The target was a DUF6894 domain-containing protein from Sphingomonas: MLRYFFYIRDGQTFVDLQGTELADIHAAKREAVQFAGHLLSDQPDTAWDGTKWVLRVTDANDLTLFSLTFFATDGAVNCH

The starting antibody Fv, with heavy (HC) and light (LC) chains each numbered sequentially, was: VH: EVQLVESGGGVVQPGRSLRLSCAASGFRFVLYNMHWVRQAPGKGLEWVAVIRRIAGRQYYADSVKGRFTISRDNSKSTLYLQMNNLRAEDTAVYYCARYGDFMIYGDGEWRYEFEYWGQGTLVTVSS VL: QSVLTQPPSVSAAPGQKVTISCSGSSSIIGRNDVSWYQQLPGTAPKLLIYDNNKRPSGIPDRFSGSKSGTSATLGITGLQTGDEADYYCGTTDISTSVTVFGGGTKLTVL

Predicted starting complex, target first:
């Protein structure tokens, strides 16, 4: 069991102070995807504001282990 | 504004079941660990259960373990407590409480500990 | 039974200072930050102090907190009659989020 910290950057930076104990990094990656799905579903319009959305997962020493980045772009036709 | 509204309390006989709900609004429910805390009449606060925001892990007080189940539905911003095999000692006001274990950088506002509580719902277990 | 021990009651006159203690083990208070809650009669608890000594917005600075070893203290200066309430300390385990509260302290302002 290791402790993983889940930081969200979504126009603001949410700092995880407590962390979550998970079996291994594969478990942490799976939970990160599930958590990201909930976050995106919660505010579906956020992606289209041009803001890059980042979920950063660290160990207890603030070492980044992996990140998930969500960024949505319009296609080539953007007109009024 | 943050709101937590509990419902589902009532009078039941020992051995019966109840399901409590807590409707949350005014904040991003998915970002928070959610807890139930109860208070028997004239007594102190007793923590009951938590469901975490990551992995959905659940932990219970020994007094309710095996009888109570905490759950959440992030799409409905709703927290639940299924209470089975109720006993007289479960008589209490049940509070829904939001626990934050993060801070918002640059905002100065901390989302920490039990900052917000509902007003409670009364459960009475009596013959 | 509570793993956090508080005196059952304290009292002091208006304008005075009072302290409320919260004692626990090194595995509870030694490892975890302490929070304090005020509960006015007939109301839900209200957060007074978090992270041992920090105040949420809107809590006056006459409320203070500290932690040393296995003990935490809530301090209230300039006592007012509106401060009559029950006060609870609490800790949350960093690995599980399992939470414990103290037994509570009734403050009377005489």
């Amino acid at each position: 069991m290791l402790r993983y910290f889940f930081y969200i950057r979504d126009g603001q930076t949410f700092v995880d102070l407590q962390g979550t104990e998970l079996a291994d990094i594969h478990a942490a990656k799976r939970e990160a995807v599930q958590f990201a799905g909930h976050l995106l579903s919660d505010q579906p319009d956020t992606a289209w504001d041009g803001t890059k959305w980042v979920l950063r997962v660290t160990d207890a020493n603030d070492l980044t282990l992996f990140s998930l980045t969500f960024f949505a772009t319009d296609g080539a036709v953007n007109c009024h | 504004e943050v709101q937590l509204v509990e419902s589902g309390g009532g009078v039941v006989q020992p051995g019966r079941s109840l399901r409590l709900s807590c409707a949350a609004s005014g904040f991003r429910f998915v970002l928070y660990n959610m807890h139930w805390v109860r208070q028997a009449p004239g007594k102190g606060l007793e923590w009951v259960a938590v469901i975490r925001r990551i992995a959905g892990r659940q932990y219970y007080a020994d007094s309710v373990k095996g009888r109570f189940t905490i759950s959440r539905d992030n799409s409905k911003s709703t927290l639940y407590l299924q209470m089975n095999n109720l006993r007289a000692e479960d008589t209490a006001v049940y509070y829904c409480a939001r626990y934050g274990d993060f801070m918002i950088y640059g905002d100065g506002e901390w989302r920490y500990e039990f900052e917000y509580w509902g007003q409670g719902t009364l459960v009475t277990v009596s013959s | 039974q509570s793993v956090l021990t508080q005196p059952p009651s304290v009292s002091a006159a208006p304008g005075q200072k009072v302290t409320i203690s919260c004692s626990g083990s090194s595995s509870i208070i030694g490892r975890n930050d302490v929070s304090w809650y005020q509960q006015l009669p007939g109301t839900a608890p209200k957060l007074l102090i978090y992270d041992n000594n920090k105040r949420p917005s809107g809590i006056p600075d006459r409320f203070s907190g500290s932690k040393s070893g296995t003990s935490a203290t809530l301090g209230i200066t300039g006592l007012q009659t509106g401060d009559e309430a029950d006060y609870y300390c609490g800790t949350t385990d960093i690995s599980t989020s399992v939470t414990v509260f103290g037994g509570g302290t009734k403050l009377t302002v005489l």

All structures and binding effects here were predicted rather than measured, so experiments might show something different.

The first variant, HC Phe102→Met + Tyr112→Trp, scored about level with the starting template. In CDR-H3, Met102 took over the phenylalanine's contact with target Phe14, and Trp112 lay against target Leu17 as the tyrosine had. Both spots stayed hydrophobic, though HC Val30 lost contact with target Phe35 and HC Ile104 with target Gln12. Neither change was kept.

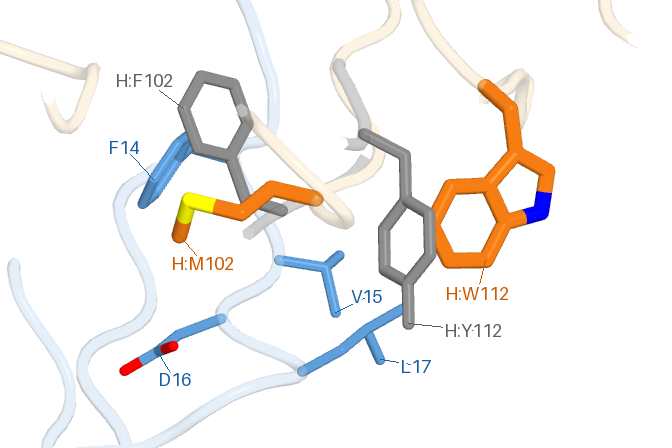
HC Phe102→Met + Tyr112→Trp near target Phe14 and Leu17, with old side chains in gray, new ones in orange and target residues in blue. Dashes in these pictures mark polar contacts in a single prediction; the discussion ignores those that don't recur across predictions.

HC Arg28→Tyr was predicted to destabilize the complex. This CDR-H1 arginine had formed salt bridges with target Asp10 and Asp42 and rested against target Gln43, whereas the tyrosine could not be placed reliably. A neutral ring cannot replace that charge pairing, which probably explained the loss.

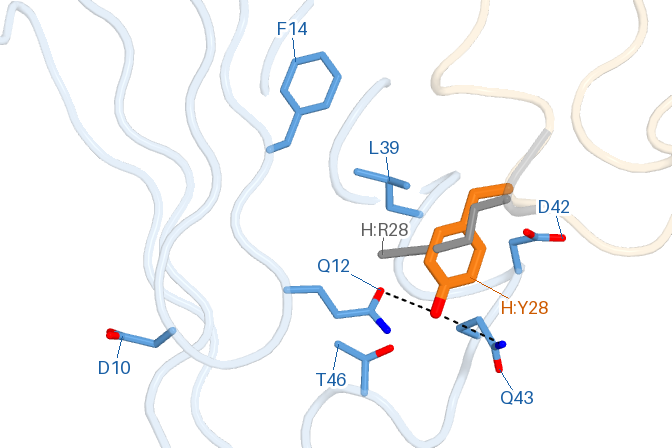
HC Arg28→Tyr with target Asp10, Asp42 and Gln43.

HC Val30→Gln underperformed in silico. The valine, also in CDR-H1, had nestled against the target's helical residues Phe35, His38, Leu39 and Asp42. Glutamine's position was uncertain, and a longer, polar side chain plausibly suited this partly hydrophobic patch less well.

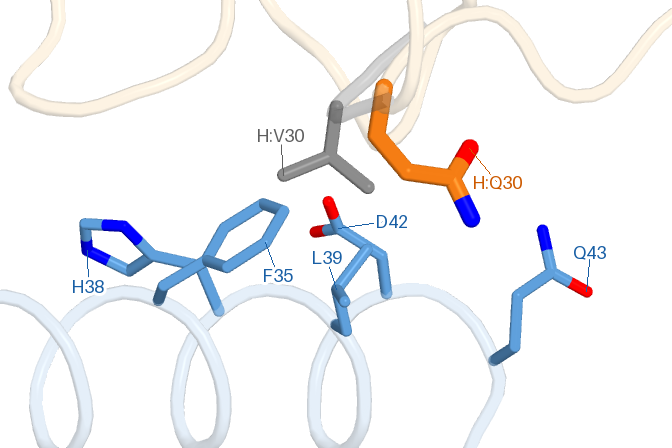
HC Val30→Gln beside target Phe35, His38, Leu39 and Asp42.

HC Tyr112→Asp left predicted affinity about where it was. The tyrosine had leaned on target Leu17, while aspartate found no lasting partner on the target. That ring contact seemed dispensable in this template, but with nothing gained, tyrosine stayed.

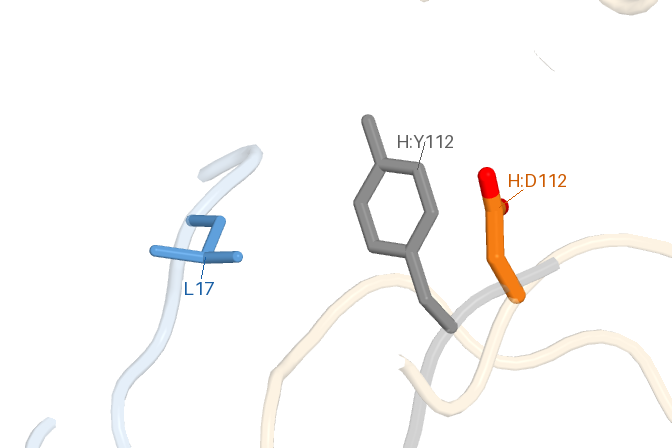
HC Tyr112→Asp and target Leu17.

With HC Asp107→Phe, the score was again essentially unchanged. The CDR-H3 aspartate had only grazed target Gln12, and phenylalanine made fuller contact with it. Laying a ring against a polar loop residue may have offered little hydrophobic benefit, and the change was dropped.

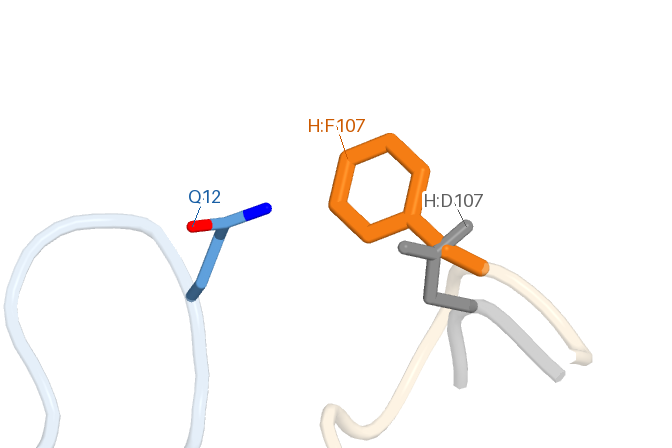
HC Asp107→Phe next to target Gln12.

HC Arg52→Gln was predicted to stabilize the complex. The CDR-H2 arginine had hydrogen-bonded to the backbone of target Gly19, but it also sat close to the positive charge of target Arg3. Glutamine gave up that bond and merely brushed target Gln18, so relief of repulsion was the likely benefit. This variant became the template.

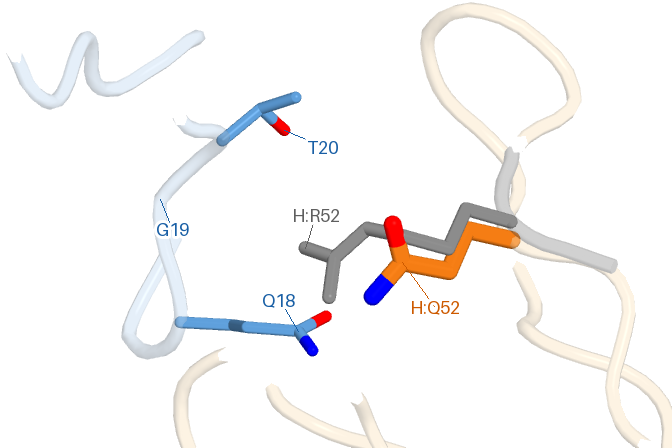
HC Arg52→Gln with target Gln18, Gly19 and Thr20.

HC Ile54→Val was inferior to the new template by the score. Both side chains reached from CDR-H2 to target Phe6, Thr20 and Phe35, so the contact partners alone did not explain it. Valine, one carbon smaller, perhaps filled the space by the aromatic rings less completely.

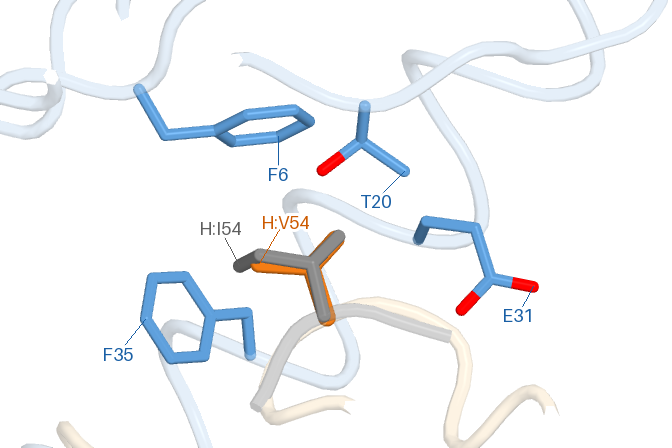
HC Ile54→Val among target Phe6, Thr20 and Phe35.

HC Phe102→Met, tried alone, performed on a par with the template in silico. Methionine preserved the contact with target Phe14, and HC Arg111 picked up one with target Leu17. A flexible hydrophobic chain apparently could stand in for the ring in this setting, but it was not adopted.

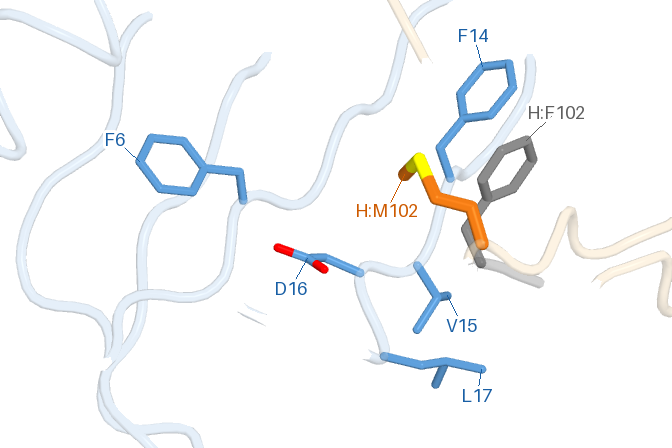
HC Phe102→Met near target Phe6, Phe14 and Leu17.

HC Ala55→Ser was expected to reduce affinity. The CDR-H2 alanine had sat against target Glu31 and hydrogen-bonded to it through its own backbone. Serine had no well-defined placement, leaving the cause unclear, although a snug site might have had trouble accommodating the added hydroxyl.

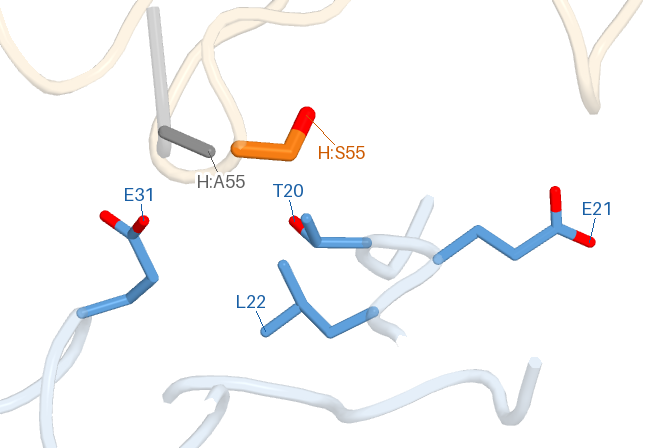
HC Ala55→Ser with target Thr20, Glu21, Leu22 and Glu31.

HC Trp110→Leu made no appreciable difference to the score. The CDR-H3 tryptophan had touched target Leu17, and leucine kept no consistent hold on the target. As at HC position 112, an aromatic contact with that target leucine appeared individually expendable. The template kept its tryptophan.

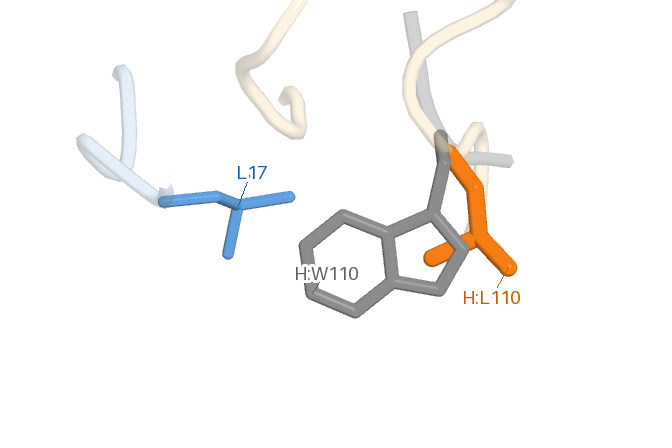
HC Trp110→Leu and target Leu17.

HC Asp101→Arg + Met103→Ile outperformed the template in silico by a wide margin. Like the aspartate, Arg101 made a backbone-to-backbone hydrogen bond with target Leu17 and lay against target Gln18, but it added a backbone bond to Gln18 as well. Ile103 retained the backbone bond to target Val15 while its packing shifted from Val15 to Leu17.

HC Val30 and Leu31 lost contact with target Leu39, as did HC Ile104 with target Gln12. Better backbone pairing along CDR-H3 may have outweighed those losses, though this variant alone could not divide the credit. Both changes went into the template.

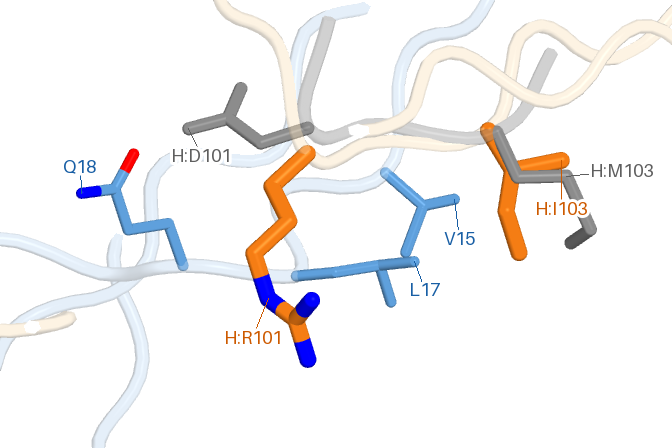
HC Asp101→Arg + Met103→Ile along target Val15, Leu17 and Gln18.

HC Phe102→Met + Ile103→Glu was predicted to destabilize the complex. Met102 lost the ring's contact with target Phe14 and only skimmed target Val15 and Leu17. Glu103 held the backbone bond to Val15 but lacked isoleucine's packing against Leu17. Reduced hydrophobic contact was a plausible cause, with each change's share unresolved.

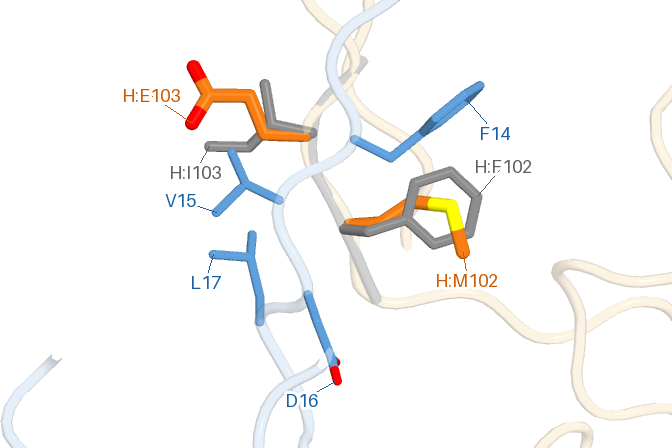
HC Phe102→Met + Ile103→Glu with target Phe14, Val15 and Leu17.

By the score, HC Arg101→Asn was inferior. Asparagine touched target Leu17 but lost the backbone bonds to target Leu17 and Gln18, along with the packing against Gln18. Contacts also shifted along the target helix, and HC Tyr112 came away from Leu17. The side chain at 101 seemed to influence how well the loop's backbone lined up.

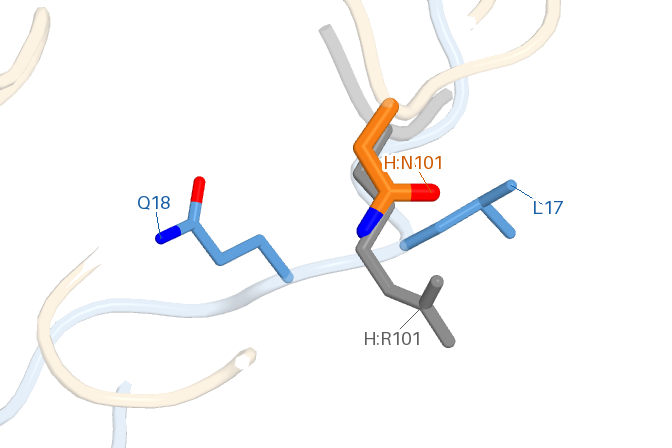
HC Arg101→Asn beside target Leu17 and Gln18.

The reversion HC Arg101→Asp was expected to reduce affinity sharply. Aspartate kept the backbone bond to target Leu17, lost the one to target Gln18, and brought a negative charge close to target Asp16. Repulsion would explain why it fared worse than neutral asparagine despite retaining a backbone bond. Since HC Ile103 remained, this variant isolated a large contribution from Arg101.

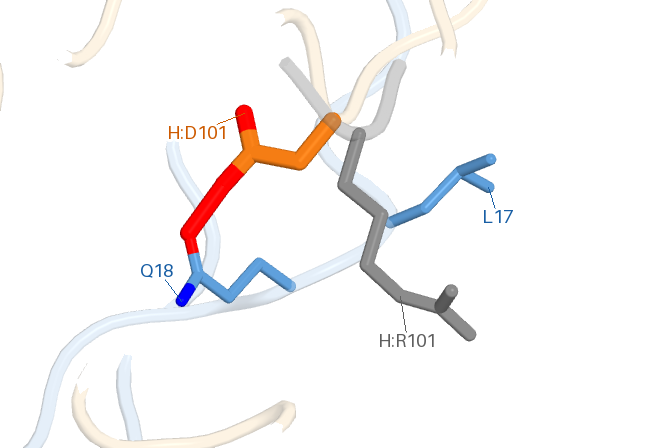
HC Arg101→Asp beside target Leu17 and Gln18.

HC Phe102→Met, made alone on the current template, underperformed severely in silico. Methionine left target Phe14 for glancing contacts with target Val15 and Leu17. HC Arg101 also lost its backbone bond to target Gln18, HC Arg28 its contact with target Phe14, and HC Tyr112 its contact with target Leu17.

The same change had been neutral before HC Arg101 and Ile103 arrived, suggesting that the revised loop relied on the ring to hold its position. It had also cost less when paired with HC Glu103, so the glutamate could not simply be blamed for that earlier loss.

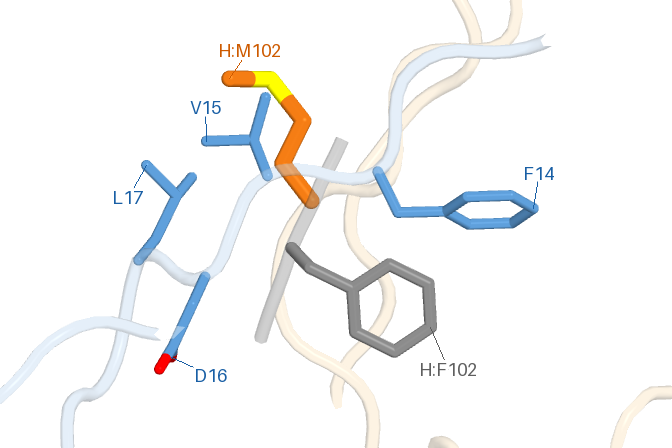
HC Phe102→Met with target Phe14, Val15, Asp16 and Leu17.

The best design carried HC Arg52→Gln + Asp101→Arg + Met103→Ile and was far superior to the start by the score, with an interface modelled at moderate confidence: VH: EVQLVESGGGVVQPGRSLRLSCAASGFRFVLYNMHWVRQAPGKGLEWVAVIQRIAGRQYYADSVKGRFTISRDNSKSTLYLQMNNLRAEDTAVYYCARYGRFIIYGDGEWRYEFEYWGQGTLVTVSS VL: QSVLTQPPSVSAAPGQKVTISCSGSSSIIGRNDVSWYQQLPGTAPKLLIYDNNKRPSGIPDRFSGSKSGTSATLGITGLQTGDEADYYCGTTDISTSVTVFGGGTKLTVL

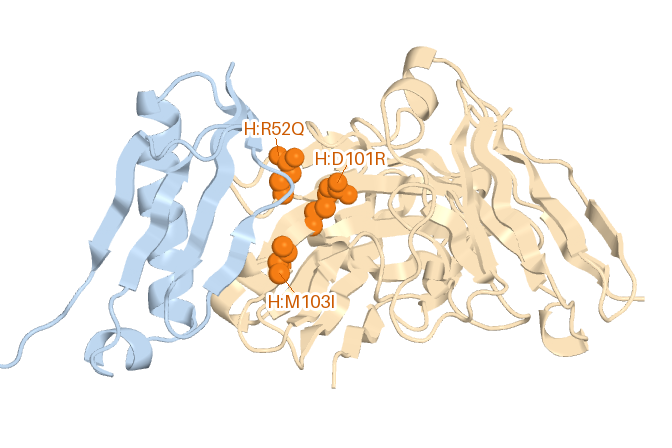
The whole final complex, with the target in pale blue, the binder in pale orange and side chains that differ from the start as orange spheres.

For this target, the predictions favored a CDR-H3 that paired its backbone with target Thr13, Val15, Leu17 and Gln18, with arginine at HC 101 and phenylalanine at HC 102 against target Phe14. Isoleucine at HC 103 fitted that arrangement, though its own benefit was never isolated. They also favored arginine at HC 28 facing target Asp10 and Asp42, compact hydrophobic valine at HC 30, the full bulk of isoleucine at HC 54, small alanine at HC 55 and neutral glutamine at HC 52. LC Ile94, Ser95 and Ser97 supplied hydrogen bonds to target Gln18 or Glu21 but were not varied.

The predictions argued against positive charge near target Arg3, negative charge near target Asp16, and larger polar replacements at HC 30 and 55. The changes tried at HC 107, 110 and 112 mattered little, but as HC 102 showed, such tolerance is worth rechecking once neighboring residues have changed.